Antibody Fv variants against a plasmid stabilization system family protein

The target is a plasmid stabilization system family protein. Its binding site is mostly helical, mixing hydrophobic and charged side chains, and extends onto a short strand and loop near the N-terminus.

Target sequence: MSKNNFCLTVQAEQDIKDIWLYIAKGNPKAAEKIANLFEQAFLKLAANPDIGSKREDLTDKPVRFWLVYSYYIIYNPKTKPLQILRVISSYRDIKNNYL

Starting Fv: VH: EVTLKESGPALVKPTQTLTLTCTFSGFSLRSYKLEDGWIRQPPGKALEWLANIGFIDVKRYNPSLKNRLTISKDTSKNQVVLTMTNMDPVDTATYYCAREMFGFFDVWGQGTMVTVSS VL: DIQMTQSPSSLSASVGDRVTITCLASEDIGILLAWYQQKPGKAPKLLIYAVSVLQSGVPSRFSGSGSGTDYTLTISSLQPEDFATYYCQQHKSLPYTFGGGTKVEIK

Predicted structure:
């Protein structure tokens, strides 16, 4: 039986790869911790798709946002498996063009 | 300790299908962070990436080997299987499986030499 | 596909020399560059990932630098055990691609 409750877009995979490599330059253990926190969040969001915020102040697209540490997980709540669209720093200027 | 070991035939005839098994321990493909990759190296030549497979069963293949490769996994046995059809003498190489983390290969198997000849 | 061009293809150096190996990518790969050491009859061994991050257990005489398309592996003081072939690899996008290798011979 498949255990996959979520999937990552190509861009989300690249986002996570970039974050991991950035953190690992200074602290490989911290990079591992954040990768684990992302996994826990993806599973939680897959089980509870509507708990993230719409953030209409940031975008009019039909996506939701979930904060983990200093990163927004941006996902489509309507898909099965749950689709993780982006993982981007909360310090970045998030606009419609970023999605 | 993380280890990987390749197994399969040392000699294959032209046109036959090669099947290689990677048996690993010390990690699991149930984590999205880890993948199993296959790389080959013809004698005296550079390394060539072939395929990978990871957590969400997404299979990626080198497009230069169009339609000749199939990768699958058995997570419960910690095994990955690579199949390559229509073997040719130019496919003679050492074949490696390796653990992939975010695009780089931090632990490699010892490799298995596969010779393709009549 | 991203092509990786290494230079030189081979070099000879004495123990204690500073050795520099260059890798050029056909497009911007940012920090997503790894280096491997391979001794005859052995599997490759990861030395460096993300341009400059040393893998655990790799001696500090190895270092990496570069950005964009130009990358360098440096061995600050060559040791007898460093006789090997070195490969760069981009880890930005599939298919992952390797340089042609640089064979380092000890004189």
């Amino acid at each position: 039986m498949s255990k996959n409750n979520f999937c990552l877009t190509v861009q989300a995979e690249q986002d996570i790869k970039d974050i991991w490599l950035y953190i690992a330059k200074g602290n490989p253990k911290a990079a591992e911790k954040i990768a684990n926190l992302f996994e826990q969040a993806f599973l939680k969001l897959a089980a509870n798709p509507d708990i993230g915020s719409k953030r209409e102040d940031l975008t009019d697209k039909p996506v939701r946002f979930w904060l983990v540490y200093s990163y927004y997980i941006i996902y489509n709540p309507k898909t099965k498996p749950l689709q993780i669209l982006r993982v981007i720093s909360s310090y970045r200027d998030i606009k419609n063009n970023y999605l | 300790e993380v280890t990987l070991k390749e197994s399969g035939p040392a000699l294959v005839k032209p046109t036959q299908t090669l099947t290689l098994t990677c048996t690993f321990s010390g990690f699991s493909l149930r984590s999205y962070k880890l993948e199993d990759g296959w790389i080959r190296q013809p004698p005296g030549k550079a390394l060539e990436w072939l395929a990978n497979i990871g957590f969400i069963d997404v299979k990626r293949y080198n497009p230069s080997l169009k339609n000749r490769l199939t990768i699958s996994k058995d997570t419960s046995k910690n095994q990955v299987v690579l199949t390559m059809t229509n073997m040719d003498p130019v496919d003679t190489a050492t074949y490696y499986c390796a653990r992939e983390m975010f695009g780089f290969f931090d632990v490699w198997g010892q490799g298995t030499m596969v010779t393709v000849s009549s | 596909d991203i092509q990786m061009t290494q230079s030189p293809s081979s070099l000879s150096a004495s123990v204690g020399d500073r050795v520099t190996i260059t890798c050029l990518a056909s497009e911007d790969i940012g920090i997503l560059l790894a280096w491997y050491q391979q001794k005859p009859g052995k599997a490759p061994k990861l030395l460096i990932y993300a341009v400059s991050v040393l893998q655990s257990g790799v001696p500090s005489r190895f270092s990496g630098s570069g950005s964009g398309t130009d990358y360098t592996l440096t061995i600050s003081s060559l040791q007898p055990e460093d006789f090997a072939t070195y490969y760069c690899q981009q880890h930005k996008s599939l298919p992952y691609t390797f340089g042609g290798g640089t064979k380092v011979e000890i004189k």

Every structure and binding effect here comes from computation, with nothing measured at the bench. H: and L: mark the antibody's heavy and light chains, target residues have no prefix, and numbering is sequential along each chain.

In the starting design, which is the first lead, H:Tyr32 sits among Leu8, Ile16, Ala35, Glu39 and Phe42, while H:Lys33 reaches Asn36. H:Phe55 rests on Phe6, and H:Arg60 forms a salt bridge with Glu13. H:Phe102, H:Phe104 and L:Tyr49 gather around Trp20, and the light-chain loops meet Lys17, Leu21 and Lys25.

1. Swapping H:Phe102 to Asn in CDR-H3 gives a poorer predicted binder than the start. The original ring lies against Trp20, and a small polar amide is probably a weak substitute beside that broad indole. The mutant cannot be placed reliably on the target, so its own contacts are unknown.

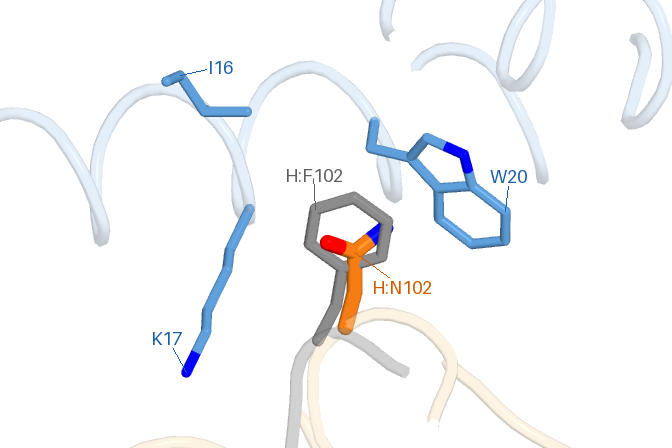
H:Phe102 to Asn near Ile16, Lys17 and Trp20, with the old side chain gray, the new one orange and target residues blue, as in all the close-ups. Dashes in these pictures mark polar contacts in a single prediction; a bond that most other predictions lack is treated as absent in the text.

2. H:Lys33 to Thr, in CDR-H1, ranks worse than the start. Lysine leans on Ala35 and hydrogen bonds to Asn36. The model gives no dependable binding geometry for this mutant, but a short, branched threonine plausibly lacks the reach to do both jobs.

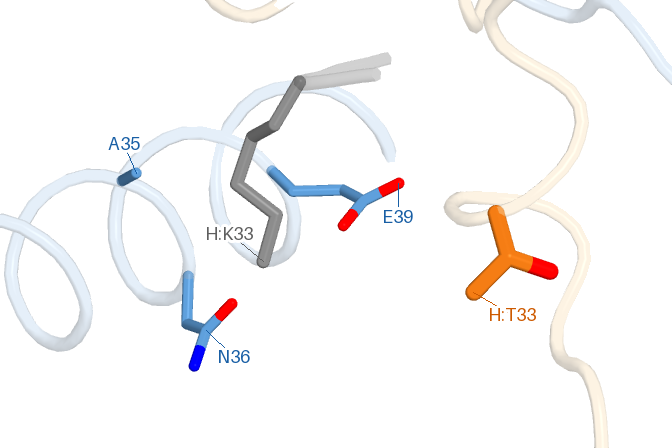
H:Lys33 to Thr, overlaid on the earlier design's pose, with Ala35, Asn36 and Glu39.

3. With L:Ala50 to Glu in CDR-L2, the Fv is less likely to bind, by the model. The alanine has no consistent contact with the target, and the mutant's placement is uncertain, so contacts do not explain the loss. There may be too little room for a larger, charged group.

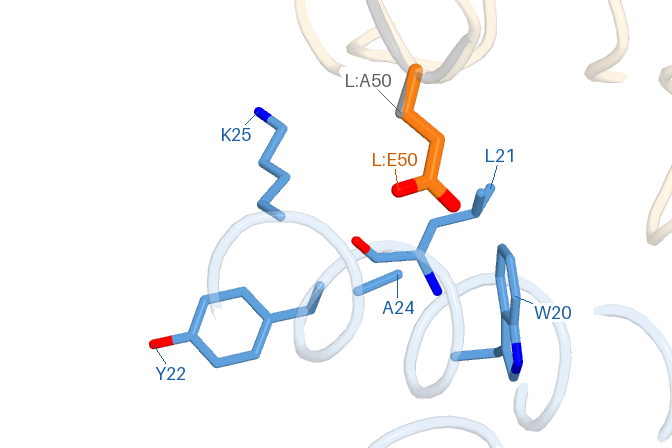
L:Ala50 to Glu, overlaid on the earlier design's pose, with Trp20, Leu21, Tyr22, Ala24 and Lys25.

4. The mutant combining H:Phe102 to Ile with the framework swap L:Tyr49 to Val is inferior by the score. Both original rings press against Trp20, and smaller branched side chains would probably cover it less well. No trustworthy pose emerges, and the cost cannot be divided between the swaps.

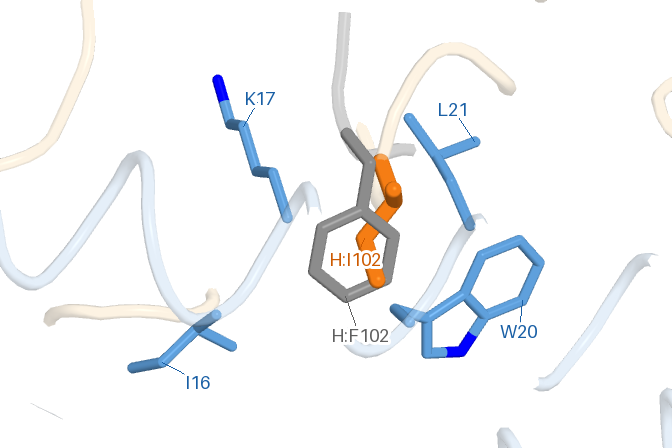
H:Phe102 to Ile beside Ile16, Lys17, Trp20 and Leu21.

5. Changing both H:Tyr32 to Asn and H:Lys33 to Asn in CDR-H1 gives a mutant predicted to bind more weakly. The tyrosine fills the largely hydrophobic patch around Leu8, Ile16 and Phe42 and hydrogen bonds to the Ala35 backbone, while the lysine engages Ala35 and Asn36. Short amides likely give up much of that packing, though the model cannot say where they settle.

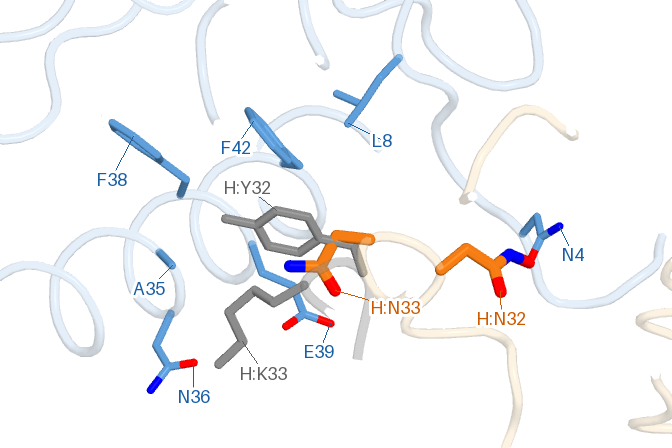
H:Tyr32 to Asn and H:Lys33 to Asn, with target residues including Leu8, Ala35, Asn36, Glu39 and Phe42.

6. H:Phe104 to Pro in CDR-H3, together with L:Ala50 to Gly, ranks worse, leaving the start as the current lead. The phenylalanine touches Trp20, whereas the alanine has no regular partner. Proline restricts a backbone and glycine loosens it, so either could disturb a loop, but the mutant's pose is too uncertain to tell.

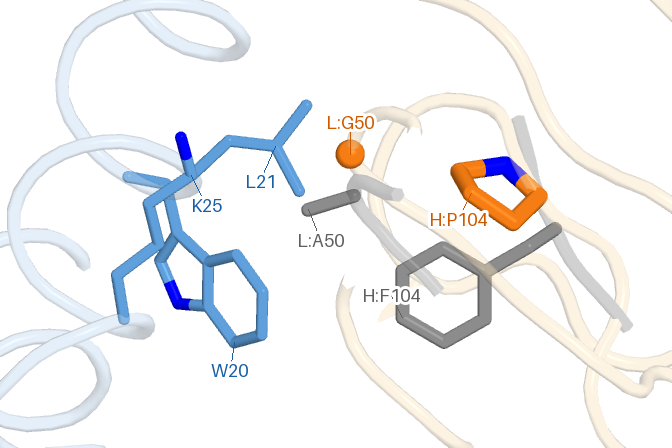
L:Ala50 to Gly and H:Phe104 to Pro near Trp20, Leu21 and Lys25.

7. Pairing H:Met101 to Arg in CDR-H3 with L:Leu32 to Tyr in CDR-L1 yields a far better predicted binder. Where methionine has no lasting contact, arginine forms a salt bridge with Glu32. The tyrosine keeps leucine's packing against Leu21, adds Lys17 and hydrogen bonds to Asp18. Elsewhere, L:Ser52 and the L:Ala50 backbone gain hydrogen bonds to Lys25, while H:Tyr32 loses its packing with Ala35 and L:Ile31 with Lys25. Both new side chains appear to suit the site's acidic residues, and neither can take the credit alone. Both are carried forward in the current lead.

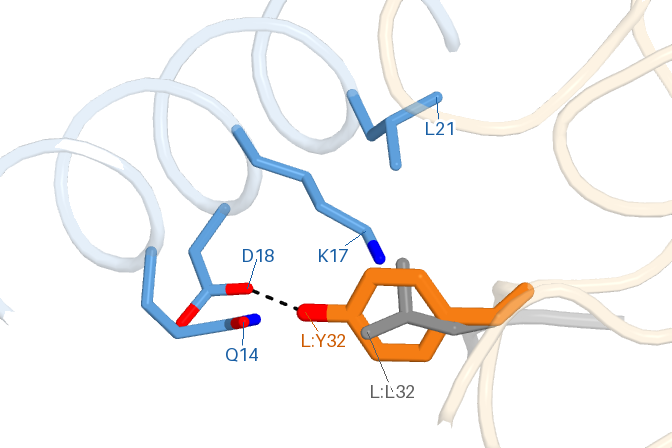
L:Leu32 to Tyr with Gln14, Lys17, Asp18 and Leu21.

8. H:Leu34 to Tyr, in CDR-H1, is predicted to bind more tightly and joins the current lead. Neither side chain makes steady contact with the target, but L:Tyr32 gains a hydrogen bond to Gln14. The benefit may be indirect, with the larger ring adjusting how the binding loops sit.

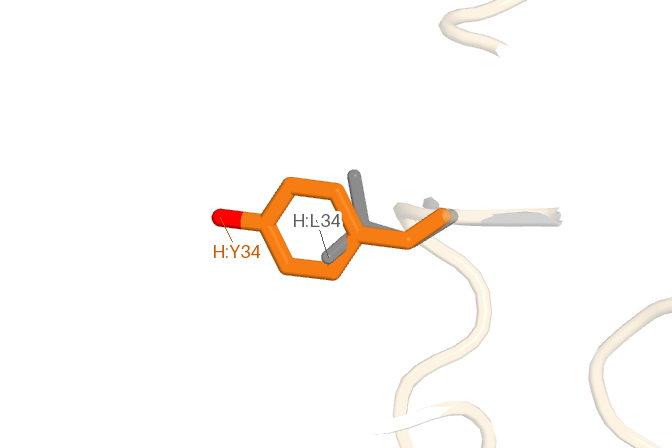
H:Leu34 to Tyr, with no target residue close enough to draw.

9. The swap H:Asp36 to Val in CDR-H1 leaves the ranking about the same and is not kept. Neither residue engages the target directly. H:Ile56 loses contact with Asn4, and the bond from L:Tyr32 to Gln14 disappears, which cautions against crediting that bond alone for the previous gain.

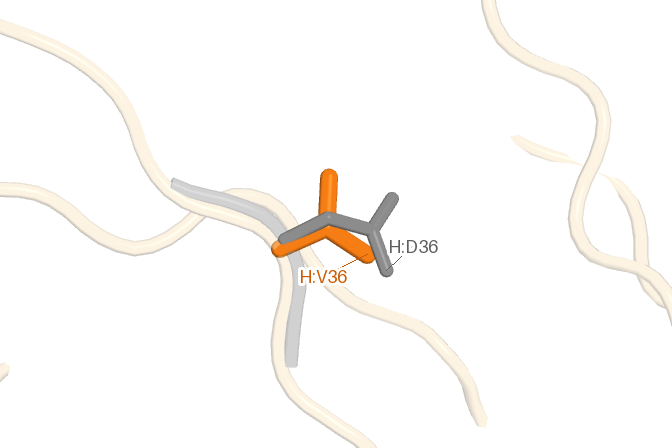
H:Asp36 to Val, with no target residue in drawing range.

10. With H:Phe102 to Leu, the mutant ranks far worse than the current lead. Leucine still meets Lys17 and Trp20 and adds Leu21, and H:Lys33 gains a salt bridge with Glu32. Against that, H:Ile56 loses Asn4 and H:Phe104 loses Leu21. These exchanges do not readily explain so large a drop. Taken with the Asn mutant and the double mutant containing Ile, the result suggests that this position needs a flat aromatic ring, and that hydrophobicity alone is insufficient.

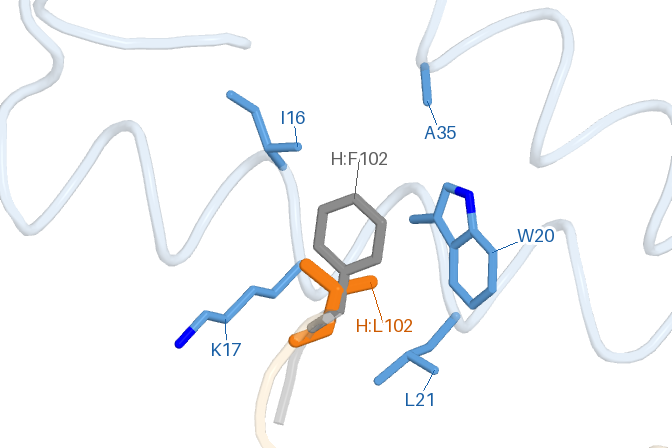
H:Phe102 to Leu among Ile16, Lys17, Trp20, Leu21 and Ala35.

11. Predicted binding is essentially unchanged by H:Tyr32 to Phe, so the current lead keeps tyrosine. Phenylalanine stays against Ile16, Glu39 and Phe42, and its backbone hydrogen bonds to Glu39. The Leu8 contact and the bond to the Ala35 backbone go, as does contact between H:Phe55 and Asn4. The ring seems to matter more here than its hydroxyl.

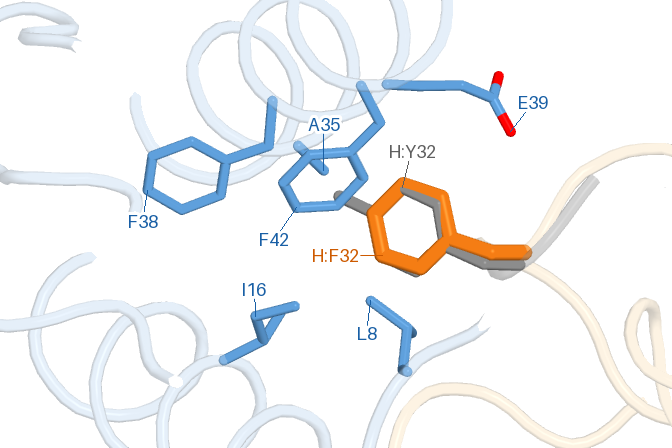
H:Tyr32 to Phe with Leu8, Ile16, Ala35, Phe38, Glu39 and Phe42.

12. H:Glu100 to Ala, in CDR-H3, comes out about level with the current lead and is set aside. Neither side chain has a stable target partner, which may be why removing the charge matters little. H:Phe104 loses its contact with Leu21 at no evident cost.

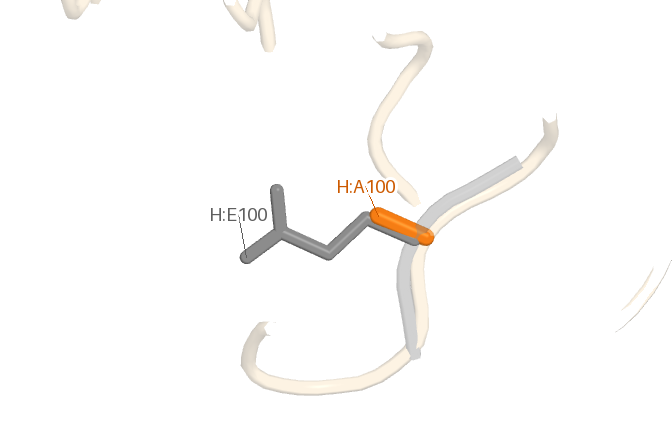
H:Glu100 to Ala, with no target residue near enough to show.

13. In CDR-H2, H:Gly54 to Asn is superior by the score and becomes part of the current lead. Glycine has no consistent target contact, and asparagine only grazes Glu13. Next door, H:Phe55 trades its packing against Asn4 for Leu8, so the swap may steer that ring toward a more hydrophobic surface. H:Glu35 also comes close to Glu13, a potentially repulsive pairing that does not cancel the gain.

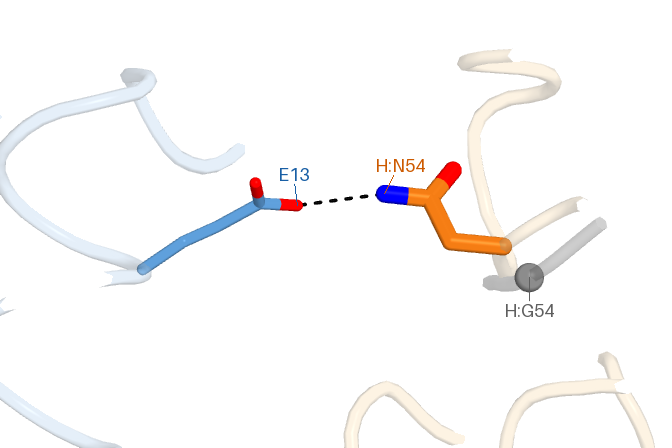
H:Gly54 to Asn beside Glu13.

14. A mutant carrying H:Phe55 to Ile and H:Ile56 to Val, both in CDR-H2, is predicted to bind more weakly. In the current lead, H:Phe55 covers Phe6 and Leu8 and bonds to Asn4 through its backbone, while H:Ile56 lies against Asn4 and Cys7. The smaller replacements merely brush Asn4 and, for valine, Phe6. L:Ser52 also loses its bond to Lys25, although the H:Tyr32 backbone gains one to Glu39. Thinner coverage of the target's strand is a likely cause.

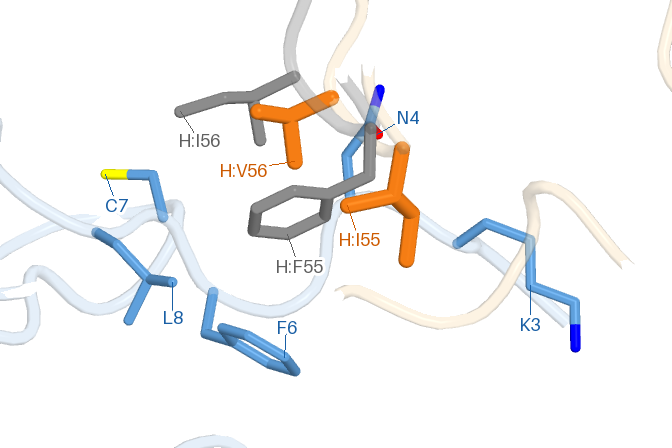
H:Phe55 to Ile and H:Ile56 to Val along Lys3, Asn4, Phe6, Cys7 and Leu8.

15. Swapping H:Phe104 to Leu makes little difference to the ranking, and phenylalanine stays. Leucine preserves the contact with Trp20, while L:Tyr49 picks up Ala24 and H:Tyr32 loses packing with Ala35, a contact that comes and goes between models. A nonaromatic hydrophobic side chain appears adequate here, unlike at H:Phe102.

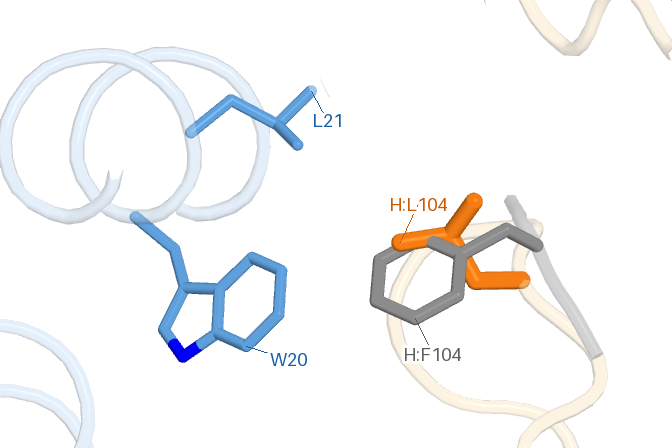
H:Phe104 to Leu next to Trp20 and Leu21.

16. H:Ile56 to Ser is about as likely to bind as the current lead, by the model, and is not adopted. Isoleucine rests against Asn4 and Cys7, which serine only skims. Bulk seems dispensable here, pointing to H:Phe55 as the more probable source of the loss in mutant 14, although that swap is never tested alone.

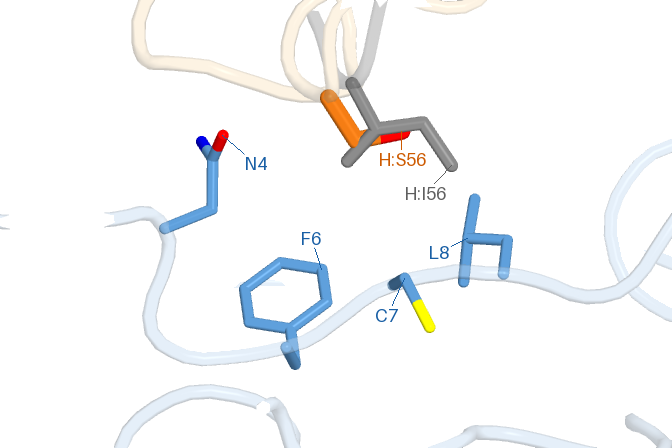
H:Ile56 to Ser with Asn4, Phe6, Cys7 and Leu8.

The best design overall is mutant 13, which carries H:Leu34 to Tyr, H:Gly54 to Asn, H:Met101 to Arg and L:Leu32 to Tyr. It ranks far better than the start, and its interface is predicted with confidence.

Final Fv: VH: EVTLKESGPALVKPTQTLTLTCTFSGFSLRSYKYEDGWIRQPPGKALEWLANINFIDVKRYNPSLKNRLTISKDTSKNQVVLTMTNMDPVDTATYYCARERFGFFDVWGQGTMVTVSS VL: DIQMTQSPSSLSASVGDRVTITCLASEDIGIYLAWYQQKPGKAPKLLIYAVSVLQSGVPSRFSGSGSGTDYTLTISSLQPEDFATYYCQQHKSLPYTFGGGTKVEIK

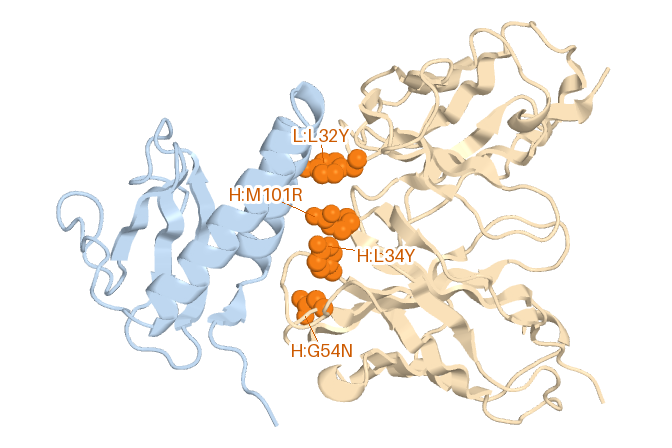
The whole final complex, with the target pale blue, the binder pale orange and side chains that differ from the start as orange spheres.

For this target, the predictions favor aromatic rings on its hydrophobic patches: H:Phe102 against Ile16, Lys17 and Trp20, Tyr or Phe at H:32 against Ile16 and Phe42, and probably H:Phe55 on Phe6 and Leu8. L:Tyr49 and either Phe or Leu at H:104 complete the packing around Trp20.

Around those patches, they favor long side chains with polar ends. H:Lys33 reaches Asn36 and Glu39 in the final model, while H:Arg101 and L:Tyr32, tested only as a pair, meet Glu32 and Asp18 respectively. H:Tyr34 and H:Asn54 also help, apparently indirectly. The swaps tried singly at H:36, H:56 and H:100 make little difference.

The main things to avoid, by the model, are losing the ring at H:102, even to leucine, shortening H:Lys33 and placing glutamate at L:50. Evidence from paired swaps also argues for caution with a small polar residue at H:32, smaller side chains at H:55 or L:49, and proline at H:104 combined with glycine at L:50.